# Stepwise mutation of a minibinder against a Curtobacterium nuclear transport factor 2 family protein

The target is a nuclear transport factor 2 family protein from Curtobacterium.

Target sequence: MTDAAVTRSTLPWAVDWSLNRTNAGDVQSVLETFAPGATVTHDGVELRNEIIGEFVQSPWFIAGYIHVPIRHWLRENDRWQVIVDMSGRHEDLRAEAGPFLFDFRLGPSGRITDLIITARSDSAAQTT

Starting binder sequence: MKRQEVFQYFLNALRKVEKAKKEGKDPKEVAKKLFPEFLKKVNIKSPKEYDFYHKFLMKYAMSN

A model of the two together, with the target as the first chain:
Amino acid sequence: MTDAAVTRSTLPWAVDWSLNRTNAGDVQSVLETFAPGATVTHDGVELRNEIIGEFVQSPWFIAGYIHVPIRHWLRENDRWQVIVDMSGRHEDLRAEAGPFLFDFRLGPSGRITDLIITARSDSAAQTT
Amino acid sequence: MKRQEVFQYFLNALRKVEKAKKEGKDPKEVAKKLFPEFLKKVNIKSPKEYDFYHKFLMKYAMSN
């Protein structure tokens, strides 16, 4: 049962599950990957508490896109940097959004304590 | 205008509300003034889109 199911991901549960559940539209499961008191920072704007819920449900950003992790690195202190390719789900978002950097930090419970989302160039240069 | 670009303009409004909070201004009143300015910069296509951004901005203004 397990030999073919675990193929590409070496990502921790909370990282992999948050992206997977976002794609499934399962907001409650997405929120469960976050630790109490967690923050999400996008483009210099810090979001907390119920605002994270509003953000992950945004049909014109997070919830309106399919998220595909295409590369990742483990840095120090359970910090996981993931290049996520975001593609719009419907006509209003059909233009490719391009890659984003999702910078996850995990706490002792294995849940996300900090997520920083940064837009990357449309050129899609693989840098670090 | 792409919806991702609309969201980017919206993030600028959130940033200004946060600045107002740090400066000790009333963030709810600032948000009320910023929302029409945001609407002038973007083309909201539906009542659902309007309500989403308005609700988000006002919740943000009233949050810690």
């Amino acid at each position: 049962m397990t030999d073919a199911a675990v193929t590409r991901s070496t990502l921790p549960w909370a990282v992999d599950w948050s992206l997977n559940r976002t794609n499934a539209g399962d907001v409650q499961s997405v929120l469960e990957t976050f630790a109490p008191g967690a923050t999400v920072t996008h483009d210099g704007v810090e979001l907390r508490n119920e605002i994270i819920g509003e953000f992950v449900q945004s049909p014109w950003f997070i919830a309106g896109y399919i998220h595909v992790p295409i590369r990742h690195w483990l840095r120090e202190n359970d910090r996981w940097q993931v290049i996520v390719d975001m593609s719009g789900r419907h006509e209003d978002l059909r233009a490719e959004a391009g890659p984003f950097l999702f910078d996850f930090r995990l706490g002792p419970s294995g849940r996300i304590t900090d997520l920083i989302i940064t837009a990357r160039s449309d050129s899609a240069a693989q840098t670090t | 205008m792409k919806r991702q670009e609309v969201f980017q303009y919206f993030l600028n409004a959130l940033r200004k509300v946060e600045k107002a909070k740090k400066e000790g201004k009333d963030p709810k009143e600032v948000a009320k003034k910023l929302f029409p300015e945001f609407l002038k910069k973007v083309n909201i296509k539906s009542p659902k889109e309007y309500d989403f951004y308005h609700k988000f901005l006002m919740k943000y203004a009233m949050s810690n």

All structures here are modeled, and every verdict on binding is a prediction drawn from those models rather than a measurement.

## Step 1: R3→E/K59→R

R3→E/K59→R gives a large predicted loss against the starting design, our first reference. In that design, binder R3 on helix 1 lies against target W60 and L93, while K59 on helix 3 forms a salt bridge with target E54. Glutamate is shorter than arginine and oppositely charged, which may suit that hydrophobic patch poorly. The mutant cannot be placed reliably, however, so the contacts cannot tell us which mutation is responsible.

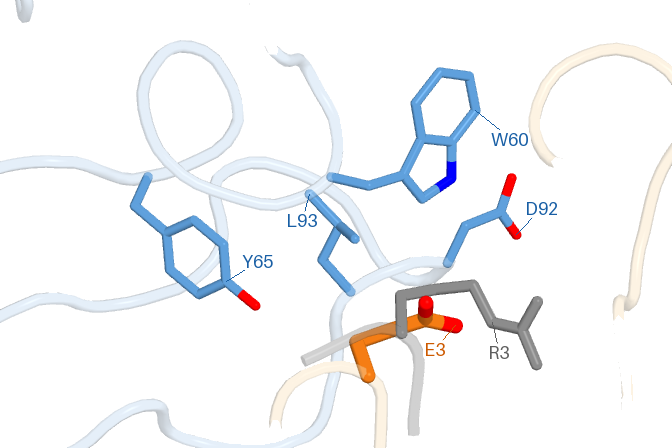
R3→E near target W60, Y65, D92 and L93, with the old side chain gray, the new one orange and target residues blue. Throughout, dashed lines are the polar contacts of just the one model drawn; the description keeps to bonds found in a majority of the models.

## Step 2: K55→M/F56→Y

The calculation strongly disfavors K55→M/F56→Y. In the reference, binder K55 also pairs with target E54, and its helix 3 neighbor F56 nestles against target I51, E54 and F55. Methionine removes a charge, and tyrosine brings a hydroxyl to a largely nonpolar spot. Either could matter, but again the binding mode is too uncertain to read.

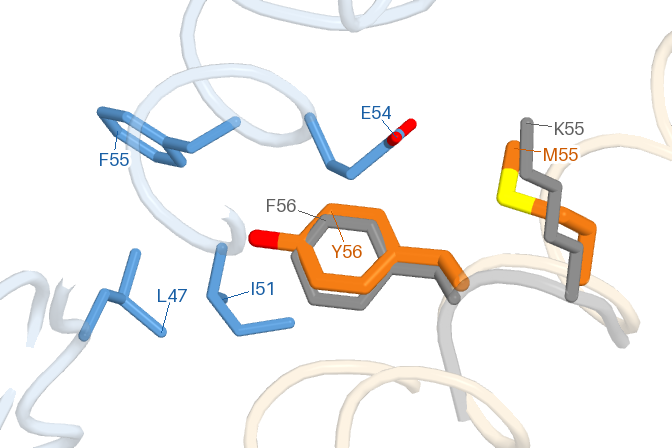
K55→M/F56→Y beside target L47, I51, E54 and F55.

## Step 3: L14→V/F52→I

The predicted effect of L14→V/F52→I is negative. Valine at 14, on helix 1, still touches target V45 as leucine did. On helix 3, F52 spanned target S58, P59 and W60, whereas isoleucine reaches only P59, suggesting that a flat ring covers this surface better than a branched chain. Binder Q4 gains a hydrogen bond to target W60, but binder F7 loses target F61.

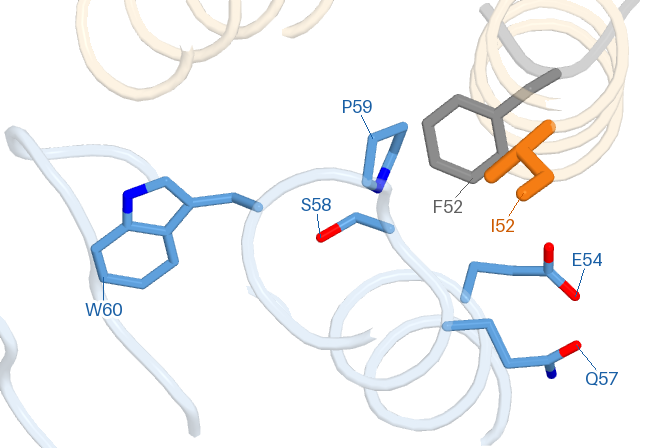
F52→I with target E54, Q57, S58, P59 and W60.

## Step 4: Q4→Y/K55→R

Q4→Y/K55→R brings a predicted gain and becomes the reference. Q4, on helix 1, simply rested on target F61. Tyrosine keeps that contact, adds target F100 and hydrogen-bonds to target H42, a good use of an aromatic ring with a polar tip. R55 preserves the salt bridge to target E54. The new contacts point to Y4, although neither mutation is tested alone.

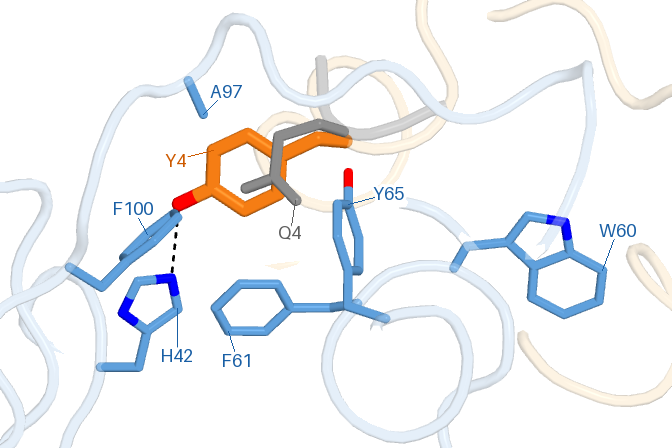
Q4→Y among target H42, W60, F61, Y65, A97 and F100.

## Step 5: K2→S/Y4→K

K2→S/Y4→K is predicted to be harmful. Serine at 2, in the binder's N-terminal loop, touches target E96 as lysine did. K4 gives up the hydrogen bond to target H42 and the aromatic packing, and only grazes target E96, F100 and A119. A flexible, charged chain is probably a poor substitute for the ring.

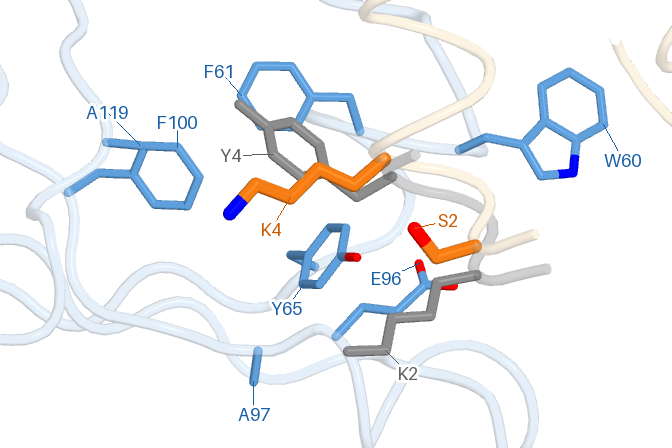
K2→S/Y4→K near target W60, F61, Y65, E96, A97, F100 and A119.

## Step 6: R15→N/K59→R

With R15→N/K59→R, the predicted loss is large. R15, on helix 1, holds target D43 through both a salt bridge and a hydrogen bond to its backbone. The shorter, neutral asparagine retains only the contact with target V45. Elsewhere, binder Y60 leaves target I51, and a salt bridge from binder K45 to target D92 disappears. R59 still pairs with target E54, so losing D43 is the more visible explanation, though K59→R also featured in step 1 and cannot be cleared.

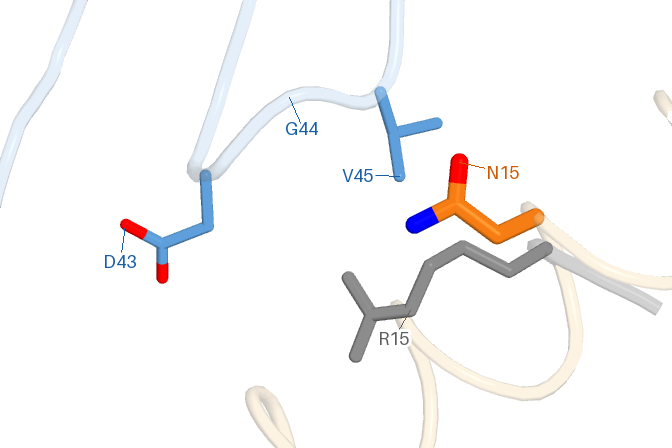
R15→N opposite target D43, G44 and V45.

## Step 7: Y4→L/F7→M

Y4→L/F7→M is disfavored by the calculation. L4 keeps target F100 and makes a backbone hydrogen bond to target E96, but has no hydroxyl to offer target H42. One turn along helix 1, F7 lay against target F55 and F61; methionine touches H42, W60 and F61 instead. This aromatic part of the target appears to prefer rings to flexible hydrophobic chains.

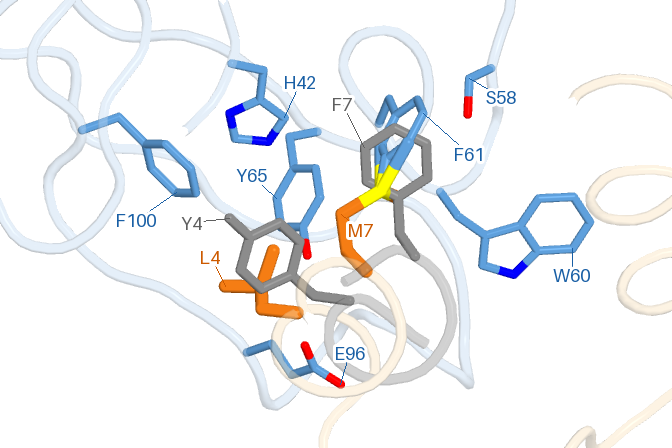
Y4→L/F7→M with target H42, S58, W60, F61, Y65, E96 and F100.

## Step 8: L14→F/E49→Y

L14→F/E49→Y comes out as a predicted loss. F14 extends beyond target V45 to L47, and on helix 3, Y49 sits on target P59 where glutamate touched W60. Binder Y4 and F7 pick up target W60, while F7 loses target F61 and the bridge from binder K45 to target D92 goes. With contacts both gained and lost, there is no clear explanation.

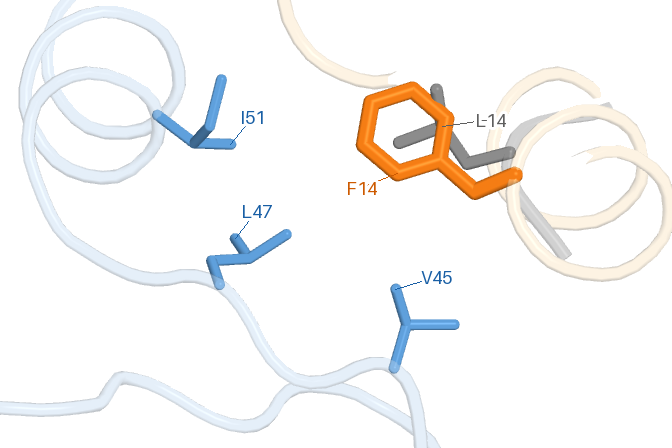
L14→F beside target V45, L47 and I51.

## Step 9: F7→L/E49→A

For F7→L/E49→A, the predicted effect is negative. L7 trades target F55 and F61 for W60, and A49, unlike glutamate, makes no lasting contact. Binder Y4 gains a hydrogen bond to target D43, while L11 slips away from that residue. The smaller side chains plausibly leave the interface less well filled.

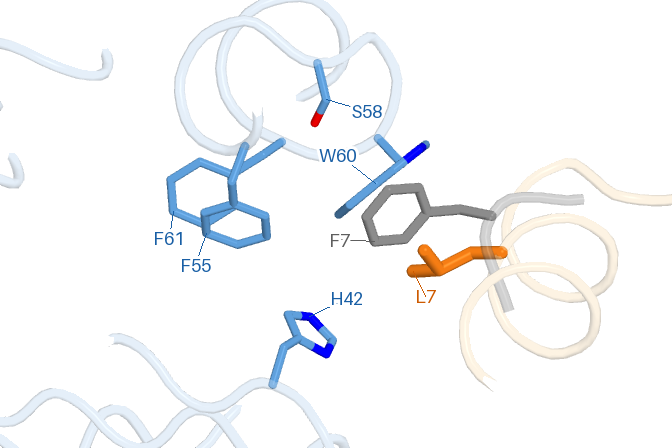
F7→L among target H42, F55, S58, W60 and F61.

## Step 10: R55→Q/Y60→Q

R55→Q/Y60→Q is predicted to be very harmful. In the reference, R55 pairs with target E54, and Y60, late in helix 3, covers target L47 and I51. Glutamine supplies neither the charge nor the broad hydrophobic face. This remains chemical inference, since the model finds no dependable arrangement for the complex.

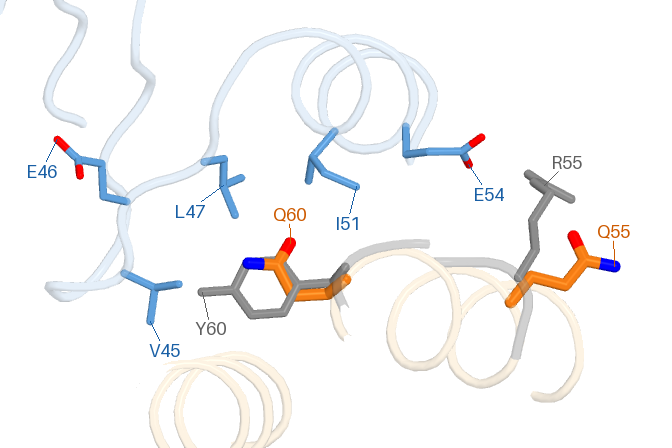
Y60→Q/R55→Q near target V45, E46, L47, I51 and E54.

## Step 11: L11→V/R55→E

A large predicted loss follows L11→V/R55→E. L11, on helix 1, reaches across target H42, D43 and V45, whereas the shorter valine meets only V45. E55 has no stable contact with the target, as one might expect when a negative charge replaces the partner of target E54. Thinner packing and repulsion may both contribute.

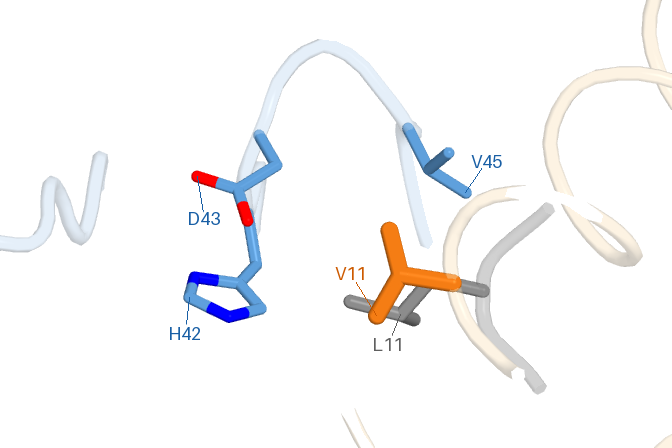
L11→V facing target H42, D43 and V45.

## Step 12: Y53→F/R55→Y

Y53→F/R55→Y is heavily disfavored by the calculation. On helix 3, F53 settles against target W60, which tyrosine only brushed. Y55 still touches target E54 but cannot form the salt bridge, and binder K2 and K45 lose target E96 and D92, respectively. The added packing, which includes binder K59 on target E50 and I51, seems not to make up for the lost ion pairs.

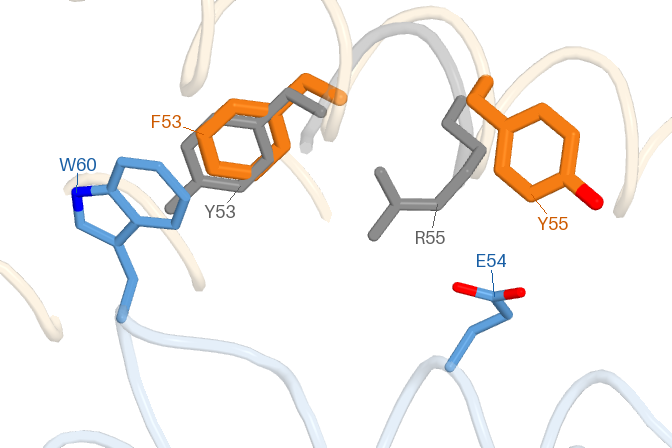
R55→Y/Y53→F with target E54 and W60.

## Step 13: E49→D/D51→A

E49→D/D51→A is predicted to be helpful, and both mutations are carried into the new reference. D49 touches target P59 instead of W60, while binder position 51, also on helix 3, has no persistent contact before or after. Helix 1 changes its contacts too: R3 gains target P59 and Y4 gains W60 and A97, while F7 loses F61 and L11 loses D43. The K45 bridge to target D92 also goes, so it appears dispensable. Alanine may stabilize the helix and removes a negative charge near an acidic target surface, but the contacts do not settle the cause.

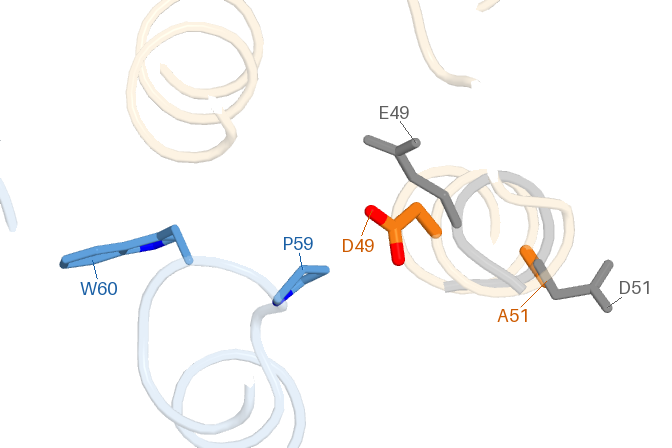
E49→D/D51→A near target P59 and W60.

## Step 14: F7→L/F56→V

The predicted effect of F7→L/F56→V is strongly negative. In the current reference, F7 lies against target H42, F55 and W60, and F56 against target L47, I51, E54 and F55. L7 merely skims H42, V56 keeps only E54, and binder Y4 loses its hydrogen bond to H42. The two rings converge on target F55 from separate helices, so shrinking both probably hollows out the core of the interface.

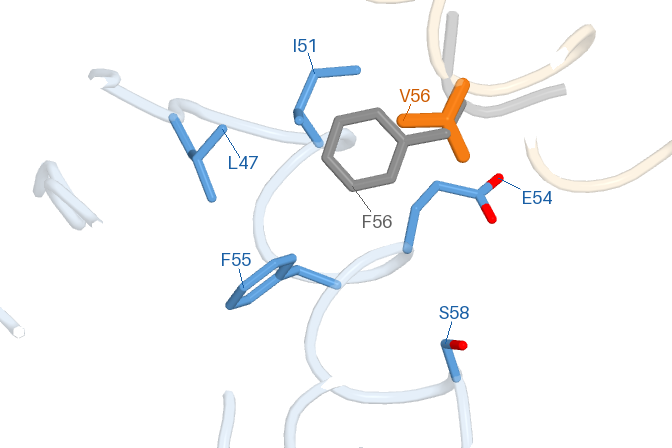
F56→V opposite target L47, I51, E54, F55 and S58.

## Step 15: R3→I/F52→H

The calculation favors R3→I/F52→H, making it the reference. I3 keeps arginine's contacts with target P59 and W60 and adds Y65 and L93, consistent with a nonpolar side chain suiting this patch. H52 touches target E54, Q57, S58 and P59, just as F52 did, and binder F7 gains target S58. Histidine keeps a flat ring while adding polarity among mostly polar neighbors, so either mutation may contribute.

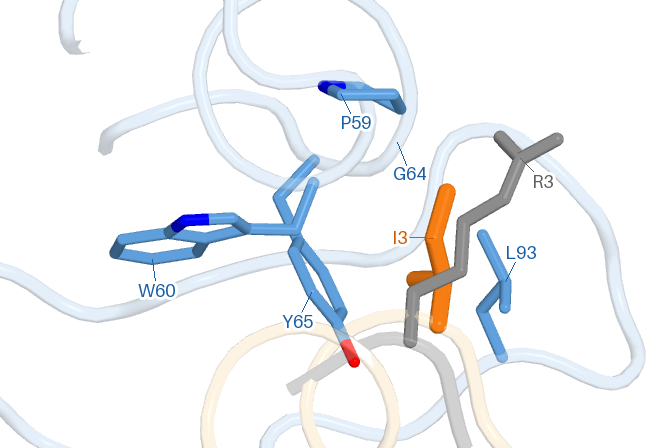
R3→I among target P59, W60, G64, Y65 and L93.

## Step 16: K2→L/R55→L

K2→L/R55→L produces a large predicted loss. In this reference, K2 forms a salt bridge with target E96, as R55 does with target E54. Both bridges vanish, and the leucines hardly reach the target. Binder H52 gains a hydrogen bond to the backbone of target E54, apparently too little to compensate.

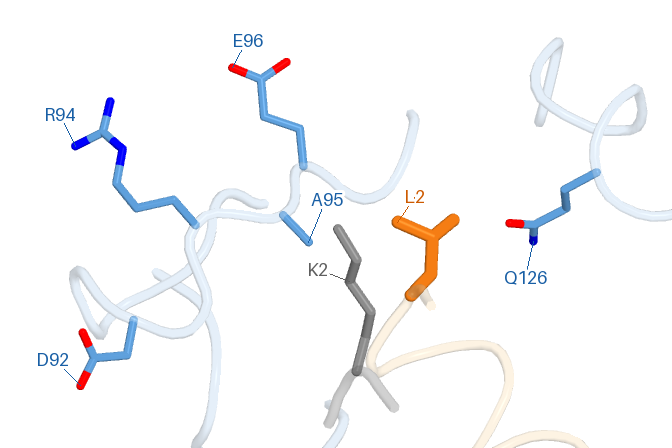
K2→L near target D92, R94, A95, E96 and Q126.

## The final design

The best design overall comes from step 15 and carries R3→I/Q4→Y/E49→D/D51→A/F52→H/K55→R. Its interface is modeled with confidence, and its predicted gain over the start is large.

Final binder sequence: MKIYEVFQYFLNALRKVEKAKKEGKDPKEVAKKLFPEFLKKVNIKSPKDYAHYHRFLMKYAMSN

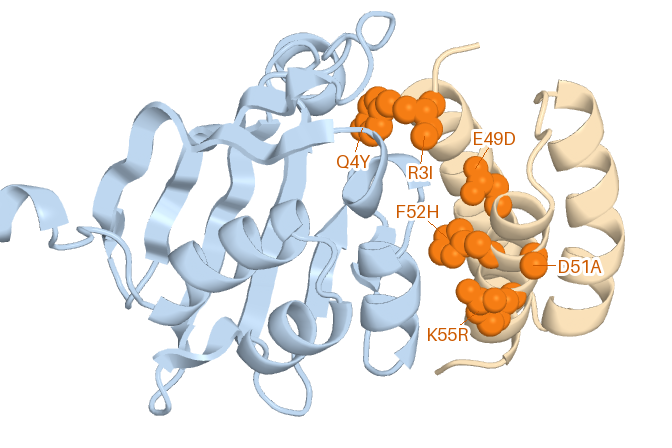
The final complex, with the target pale blue, the binder pale orange and side chains that differ from the start as orange spheres.

## What this target wants

Every step changes two residues, so preferences at single positions are inferred. On binder helix 1, the predictions favor a nonpolar residue at 3 against target W60, Y65 and L93, tyrosine at 4 to hydrogen-bond with target H42, and phenylalanine at 7 against target F55 and W60. Leucines at 11 and 14 cover target V45, and arginine at 15 reaches target D43.

On helix 3, they favor a flat ring at 52 beside target P59, with F56 and Y60 over the hydrophobic surface around target L47. D49 and A51 are favored as a pair. Positive charges belong opposite the target's glutamates: binder K2 at E96, and R55 and K59 at E54.

The clearest thing to avoid is losing the positive charge at binder position 55, since every such variant shows a large predicted loss. The calculations also disfavor the designs that replace the rings at 4, 7, 52, 56 or 60 with nonaromatic side chains, shorten L11 or R15, or put arginine at 59.